# Single edits to a minibinder against an Aeromonas DUF3168 protein

The target was a DUF3168 domain-containing protein from Aeromonas, or possibly one domain of it: MIFREAFHRLISGALGIEPYPGTVPQEAALPAAGYFLTSPVQAARTLEGGITLQSHNWQIDLFATRRTELDELANRLSALDGTTTDQFQRVTVLDARDAKSEGGSELRAIVEIQTTNRRNRA

The starting design was a 71-residue minibinder: SEEIERRLREAKERFKQGVSLEEFLAIAREMKAAGATPKDLYKLMTIFHFYAPDDVDMEEVYRELKKIANQ

The predicted pose of the binder on its target:
């Protein structure tokens, strides 16, 4: 499973909602989540196909109409800190904070996550 | 529908091999013509995101897809 798909599935499972890659549409039903890379895509292979670790930084935007709902979603993502999965050797929650929304009535939070995965020879 | 799910599976296999934004949009137009809903087109975009080259701007992809969904 490619690291983008693995991350999508990781946060979908933790949140219990289907996230949007990149921008959350204005018409999306709340609560909603979006995510994107904040680091460059790391080169995946060494010469001769040895095991290489990839690390990527992600920003997850969370939107909800109620504070308790937003806090629960952020807590579910924060609970990923320090875990290992089938696809990720390490998941680290770097930050979780309230953020100002550009909209009127929705509340926004940001969670920053770093993932580390192995790439084996084909 | 079963036809849409088949097209999504076929598209995923094409995306794994590398496709351009223009190829993605052509597939999206074909799926719209086959009766794909906006939700189906968002699924297609999500799958494309998994395999897209790192220089593809997903905001541009979203904007172009939205035009197709609204036709």
């Amino acid at each position: 499973m490619i690291f983008r798909e693995a991350f999508h599935r990781l946060i979908s499972g933790a949140l219990g909602i289907e996230p949007y890659p990149g921008t959350v549409p204005q018409e999306a039903a709340l609560p909603a989540a979006g995510y994107f890379l904040t680091s460059p895509v790391q080169a995946a292979r060494t010469l001769e196909g040895g095991i290489t670790l990839q690390s990527h930084n992600w920003q997850i935007d969370l939107f909800a109409t109620r504070r308790t709902e937003l806090d629960e979603l952020a807590n579910r993502l924060s609970a990923l800190d320090g875990t290992t999965t089938d696809q990720f050797q390490r998941v680290t929650v770097l930050d979780a904070r309230d953020a100002k929304s550009e909209g009127g009535s929705e509340l926004r939070a940001i969670v920053e996550i770093q993932t580390t995965n192995r790439r084996n020879r084909a | 529908s079963e036809e849409i799910e088949r097209r999504l599976r076929e598209a995923k296999e094409r995306f794994k091999q590398g496709v351009s934004l223009e190829e993605f949009l052509a597939i999206a137009r074909e799926m719209k013509a086959a009766g794909a809903t906006p939700k189906d087109l968002y699924k297609l975009m999500t799958i494309f995101h998994f395999y897209a080259p790192d220089d593809v701007d997903m905001e541009e992809v979203y904007r172009e897809l939205k035009k197709i969904a609204n036709q």

The site included a helical patch of the target (Arg4, Glu5, His8 and Arg9), nearby Ile2, a loop running from Tyr20 to Glu27, Tyr35 on a strand and Val41 in another loop. The binder laid its third helix across this surface, with its first helix reaching target Glu5 and its fourth facing target Thr23 and Pro25.

All structures were generated by a model, and the effects on binding were predicted from them rather than measured. Each design was made from, and compared with, the best one so far, called the reference.

## 1. F50I

In the starting design, binder Phe50 on the third helix rested against target Arg4, Glu5 and His8. With isoleucine in its place, the design was predicted to perform far worse than the reference. It could not be placed on the target with confidence, possibly because a short, branched side chain cannot cover the same surface as a flat ring.

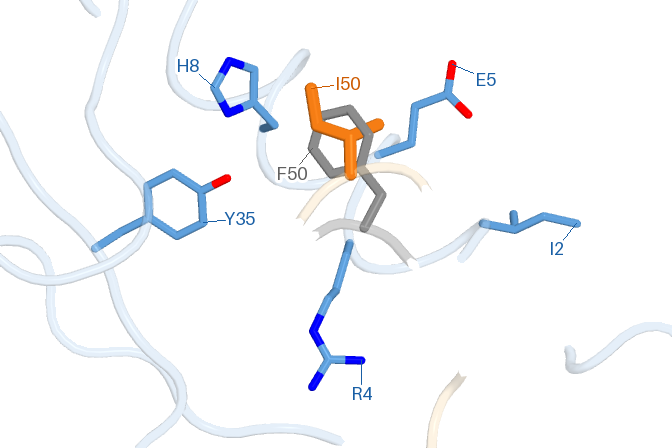
The F50I edit, with the old side chain in gray, the new one in orange, and target Ile2, Arg4, Glu5, His8 and Tyr35 in blue. Here and below, any dashes link polar atoms that lie close in one sampled model; the text follows the consensus of the predictions, so the two can differ.

## 2. E59T

Threonine replaced binder Glu59, a fourth-helix residue that hydrogen-bonded to target Thr23. The prediction was that E59T left binding about unchanged, and the edit was not kept. Thr59 bonded to the same partner, and binder Met58 gained contact with target Pro21. A negative charge was apparently not essential here.

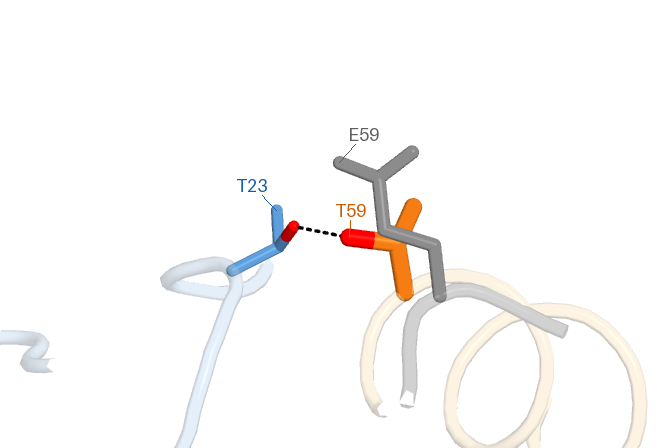
The E59T edit beside target Thr23.

## 3. T46Q

Binder Thr46, which sat on the third helix against target His8 and Pro21, became glutamine. The design was classed as lowering predicted affinity. No reliable bound arrangement emerged, so the idea that a longer polar side chain fitted poorly between these target residues remained an inference.

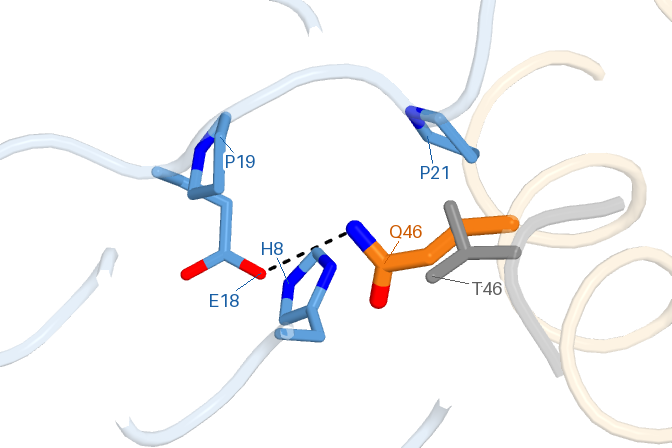
The T46Q edit with target His8, Glu18, Pro19 and Pro21.

## 4. F50L

Leucine replaced binder Phe50, whose ring lay on target Arg4, Glu5 and His8. Against the target, this design fared far worse than the reference in the model, and its position was uncertain. Leucine is hydrophobic and well suited to helices, which suggested that those properties alone could not substitute for the ring.

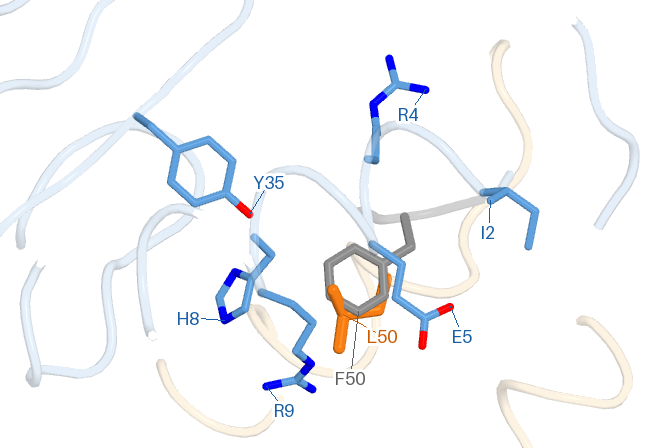
The F50L edit with target Ile2, Arg4, Glu5, His8, Arg9 and Tyr35.

## 5. A52G

Binder Ala52, in the loop after the third helix, only grazed target Arg4 and was changed to glycine. Binding was expected to stay about the same, and the reference was retained. Gly52 made no consistent target contact. Binder Tyr42 gained contact with target Tyr20, while binder Thr46 lost it with target Pro21. The alanine methyl group probably contributed little.

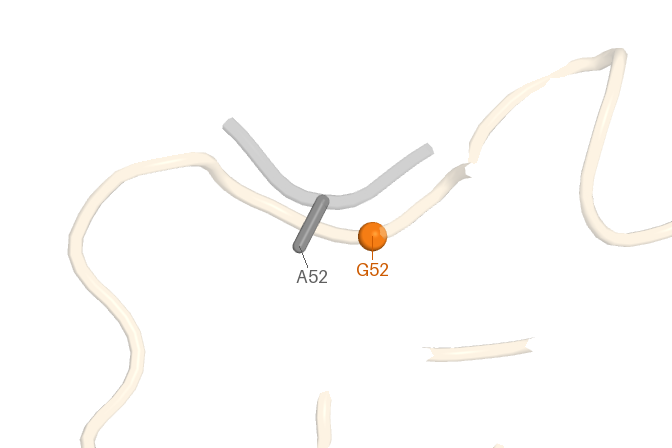
The A52G edit, with no target residue near enough to be drawn.

## 6. F50K

This edit put lysine in place of binder Phe50, next to target Arg4, Glu5 and His8. The prediction marked it as strongly affinity-lowering, and no dependable complex was obtained. Lysine could in principle pair with target Glu5, but it probably lost the ring's packing while bringing a positive charge close to target Arg4.

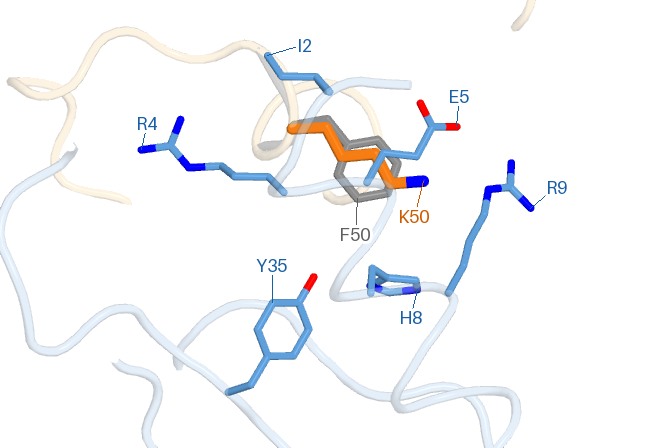
The F50K variant laid onto the earlier design's pose, with target Ile2, Arg4, Glu5, His8, Arg9 and Tyr35.

## 7. K66R

Binder Lys66, on the fourth helix, made only marginal contact with target Glu27 and was exchanged for arginine. The design was predicted to outperform the reference and took its place. Arg66 formed a salt bridge with target Glu27, and binder Lys12 no longer sat near the like-charged target Arg9. Arginine's longer reach and broad guanidinium group probably engaged the carboxylate more readily than lysine's amine had.

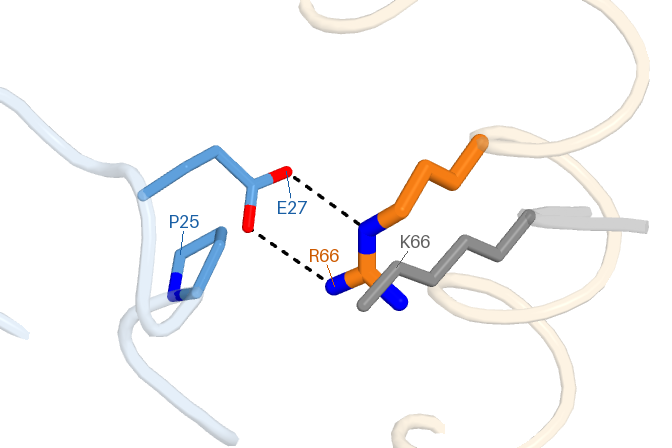
The K66R edit with target Pro25 and Glu27.

## 8. Y51G

Binder Tyr51, which touched target Ile2 and hydrogen-bonded to target Glu5, was cut back to glycine. The model indicated that Y51G weakened binding. Gly51 merely brushed target Met1, and binder Lys12 again approached target Arg9. Binder Ala52 and Pro53 gained backbone hydrogen bonds to target Arg4, but these apparently did not make up for the missing side chain.

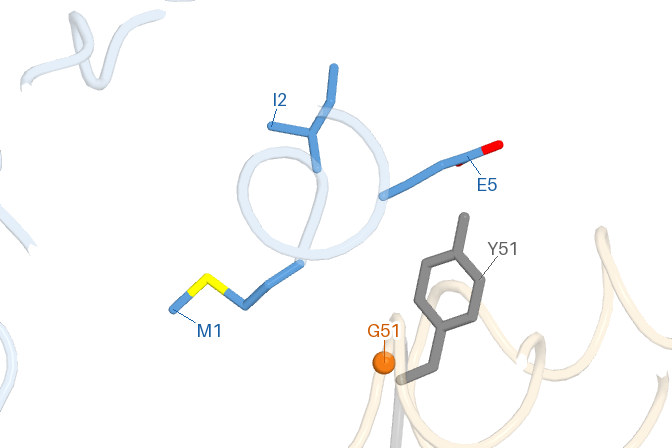
The Y51G edit with target Met1, Ile2 and Glu5.

## 9. E59L

Leucine replaced binder Glu59, which in this reference only lightly touched target Thr23. The edit was computed to be affinity-lowering. Leu59 had no stable contact with the target. Unlike glutamate or threonine, it had no side-chain group for hydrogen bonding, although the loss of so faint a contact explained the result only weakly.

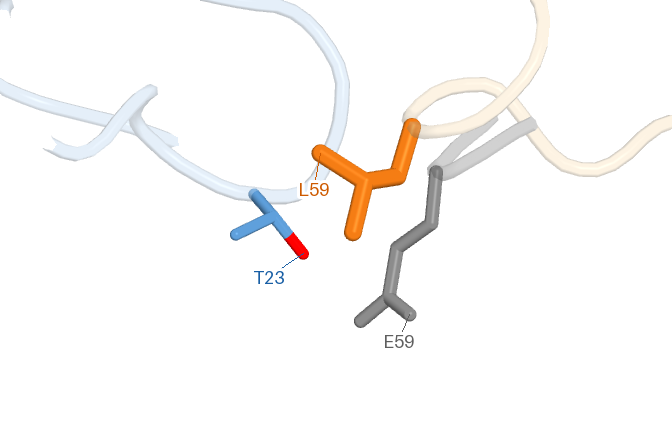
The E59L edit beside target Thr23.

## 10. H49E

Binder His49, on the third helix against target Pro21 and Tyr35, was changed to glutamate. Its predicted performance fell far below that of the reference, and the model did not settle on a trustworthy placement. A carboxylate is costly to strip of water and was probably a poor partner for the target's proline and tyrosine rings.

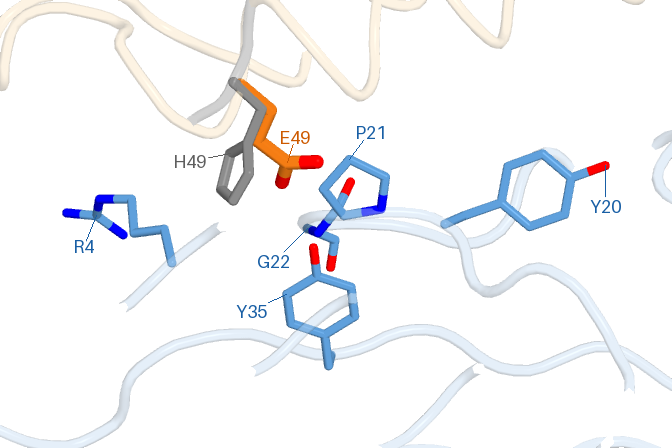
The H49E variant laid onto the earlier design's pose, with target Arg4, Tyr20, Pro21, Gly22 and Tyr35.

## 11. F50Y

This edit added a hydroxyl to binder Phe50, the ring contacting target Arg4, Glu5 and His8. Modelled binding was essentially unchanged, so phenylalanine stayed. Tyr50 kept those partners and also reached target Ile2. However, binder Tyr51 lost its hydrogen bond to target Glu5, and binder Lys12 came near target Arg9. Keeping the aromatic ring seemed enough to preserve the fit.

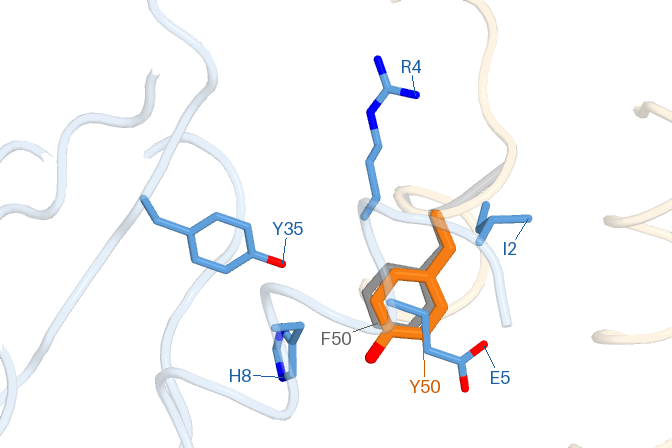
The F50Y edit with target Ile2, Arg4, Glu5, His8 and Tyr35.

## 12. F50N

Asparagine was substituted for binder Phe50 where it met target Arg4, Glu5 and His8. The design was rated as sharply lowering predicted affinity, and its binding geometry was unresolved. Although these target residues are polar, a small amide probably could not replace a ring spread across their carbon-rich portions.

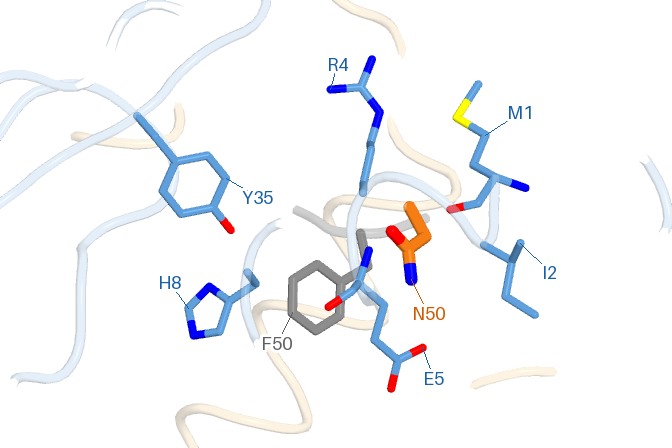
The F50N edit with target Met1, Ile2, Arg4, Glu5, His8 and Tyr35.

## 13. K12R

Binder Lys12, on the first helix, formed a salt bridge with target Glu5 and was replaced by arginine. The design did better than the reference in the prediction, and K12R was carried forward with K66R. Arg12 kept the salt bridge, binder Met58 gained contact with target Gly22, and binder Tyr51 lost its hydrogen bond to target Glu5. Arginine may have offered better pairing geometry, but the contacts did not clearly explain the gain.

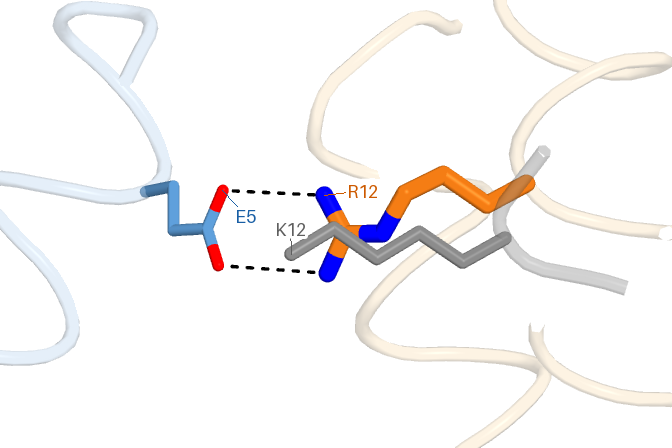
The K12R edit beside target Glu5.

## 14. E59Q

Binder Glu59, now resting against target Thr23, became glutamine. The expectation from the model was that E59Q greatly weakened binding. Gln59 scarcely reached target Thr23, binder Tyr62 lost contact with that residue, and binder Met58 lost contact with target Gly22. The fourth helix may have loosened from the target loop. Loss of charge alone was an unlikely cause, since neutral threonine had been tolerated in the starting design.

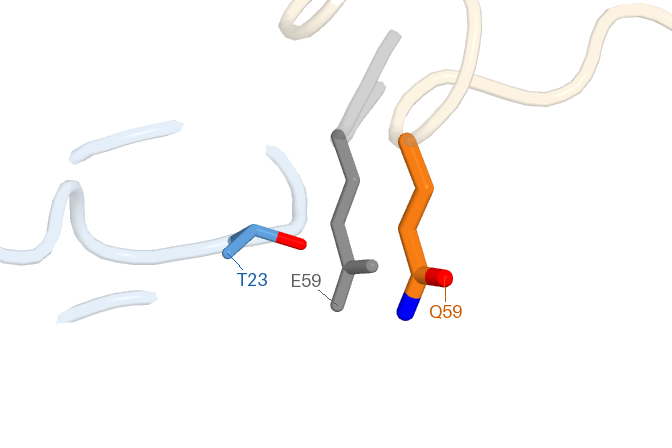
The E59Q edit beside target Thr23.

## 15. H49Y

Tyrosine replaced binder His49, which leaned on target Pro21 and Tyr35. The design was predicted to be affinity-enhancing and became the reference. Tyr49 retained both partners, packed against target Arg4 and made a backbone hydrogen bond to it, and binder Ala52 gained a backbone hydrogen bond to the same arginine. The larger ring probably filled this part of the site more completely and helped hold target Arg4 against the binder.

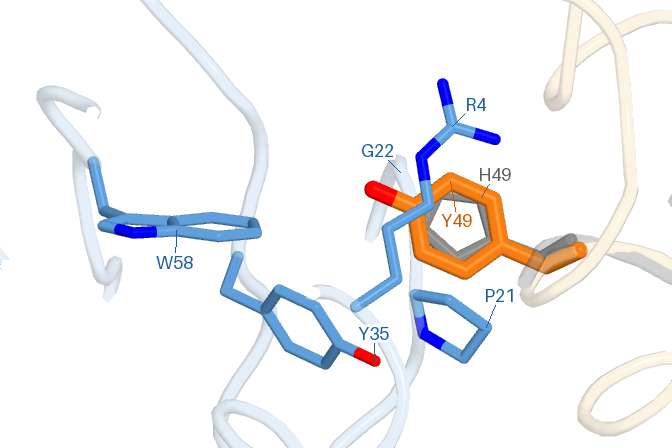
The H49Y edit with target Arg4, Pro21, Gly22, Tyr35 and Trp58.

## 16. Y49N

Binder Tyr49, in contact with target Arg4, Pro21 and Tyr35, was changed to asparagine. Against the target, the design was computed to perform far worse than the reference. Asn49 touched only target Pro21. Binder Ala52, Met58 and Glu59 lost their respective interactions with target Arg4, Gly22 and Thr23, although binder Tyr42 gained contact with target Tyr20. Asparagine was probably too small and polar to span the surface that the ring had covered.

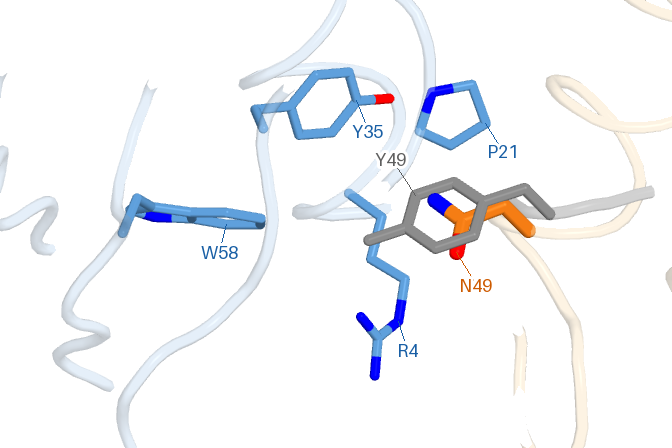
The Y49N edit with target Arg4, Pro21, Tyr35 and Trp58.

## 17. Y49L

Leucine took the place of binder Tyr49 among target Arg4, Pro21 and Tyr35. The prediction was that Y49L weakened binding. Leu49 kept only target Pro21, and binder Met45, Ala52 and Glu59 lost their interactions with target Pro21, Arg4 and Thr23, respectively. The setback was smaller than with asparagine, suggesting that hydrophobic bulk partly stood in for the ring.

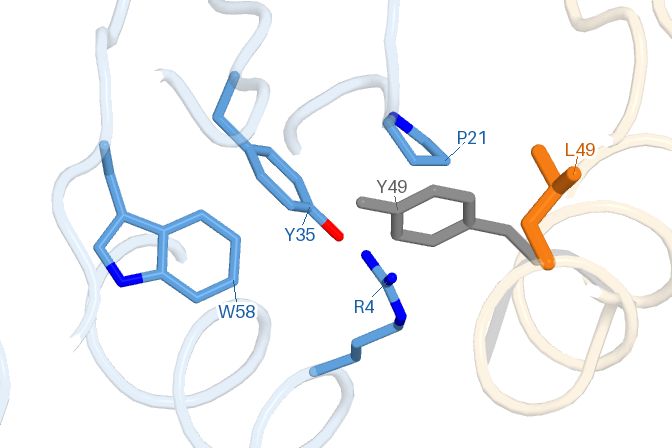
The Y49L edit with target Arg4, Pro21, Tyr35 and Trp58.

## 18. Y49Q

Binder Tyr49, which bridged target Arg4, Pro21 and Tyr35, was exchanged for glutamine. The model classed this design as strongly affinity-lowering. Gln49 touched target Pro21 and Tyr35 and hydrogen-bonded to the latter, while binder Tyr51 and Glu59 regained hydrogen bonds to target Glu5 and Thr23. However, binder positions 49 and 52 lost their hold on target Arg4, and packing against target Gly22 and Thr23 diminished. The added hydrogen bonds apparently could not offset these losses.

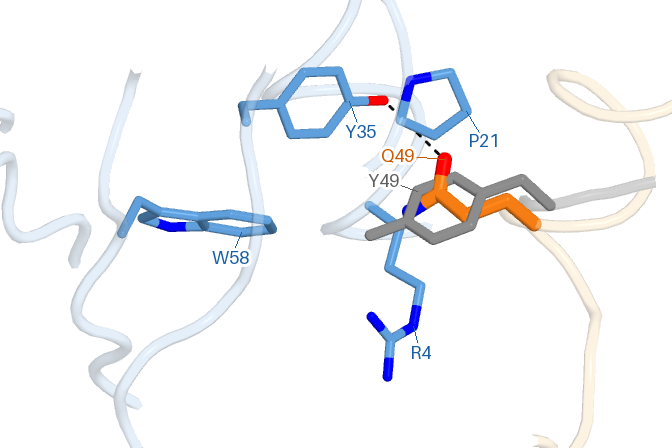
The Y49Q edit with target Arg4, Pro21, Tyr35 and Trp58.

## 19. A69I

Binder Ala69, a fourth-helix residue with no persistent target contact, became isoleucine. The design was predicted to perform better than the reference, and the edit was kept. Ile69 likewise made no lasting contact. Binder Tyr42 gained contact with target Tyr20, and binder Asp54 met target Val41 and traded its salt bridge to target Arg4 for a backbone hydrogen bond. Binder Met45 and Met58 lost contact with target Pro21 and Gly22, respectively. These mixed changes did not explain the gain, which may have been indirect.

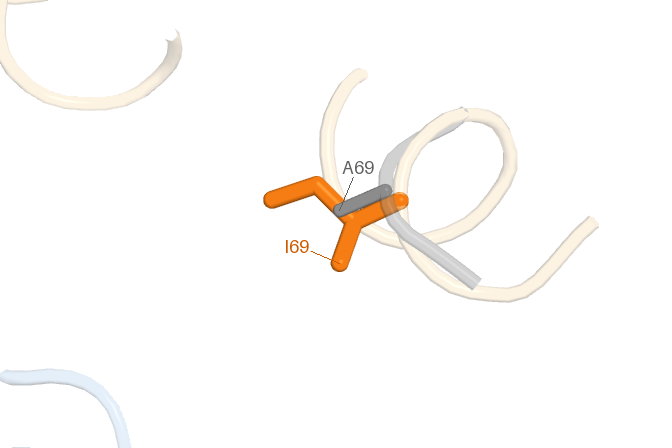
The A69I edit, with the old binder laid onto the new pose and no target residue near enough to be drawn.

## The final design

The best design carried K12R/H49Y/K66R/A69I and was predicted to bind far better than the starting design, with a confidently modelled interface.

Its sequence was: SEEIERRLREARERFKQGVSLEEFLAIAREMKAAGATPKDLYKLMTIFYFYAPDDVDMEEVYRELRKIINQ

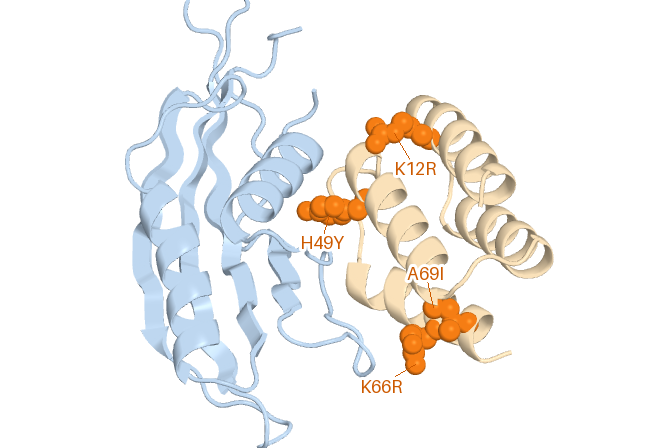
The whole final complex, with the target in pale blue, the binder in pale orange and the side chains changed by K12R/H49Y/K66R/A69I as orange spheres.

## What the predictions favored

The predictions favored neighboring aromatic rings on the binder's third helix. Position 50 needed phenylalanine or tyrosine against target Arg4, Glu5 and His8, and the aliphatic, amide and charged replacements tried were all far worse. Position 49 did best with tyrosine, which spanned target Arg4, Pro21 and Tyr35. In the final model, binder residues 49, 52, 53 and 54 also held target Arg4 through backbone hydrogen bonds.

Around this core, arginine was preferred to lysine at binder positions 12 and 66, opposite target Glu5 and Glu27. Binder Tyr42 and Tyr62 covered target Pro25, although neither was edited. Binder position 59 accepted glutamate or threonine near target Thr23, and isoleucine was favored over alanine at binder position 69 without a steady contact of its own.

The changes to avoid in the binder, according to the predictions, were removing the ring at position 49 or 50, lengthening Thr46 to glutamine, reducing Tyr51 to glycine, and placing leucine or glutamine at position 59. Overall, modelled binding was best with broad aromatic packing at the center of the site and arginines paired with the acidic residues on either side.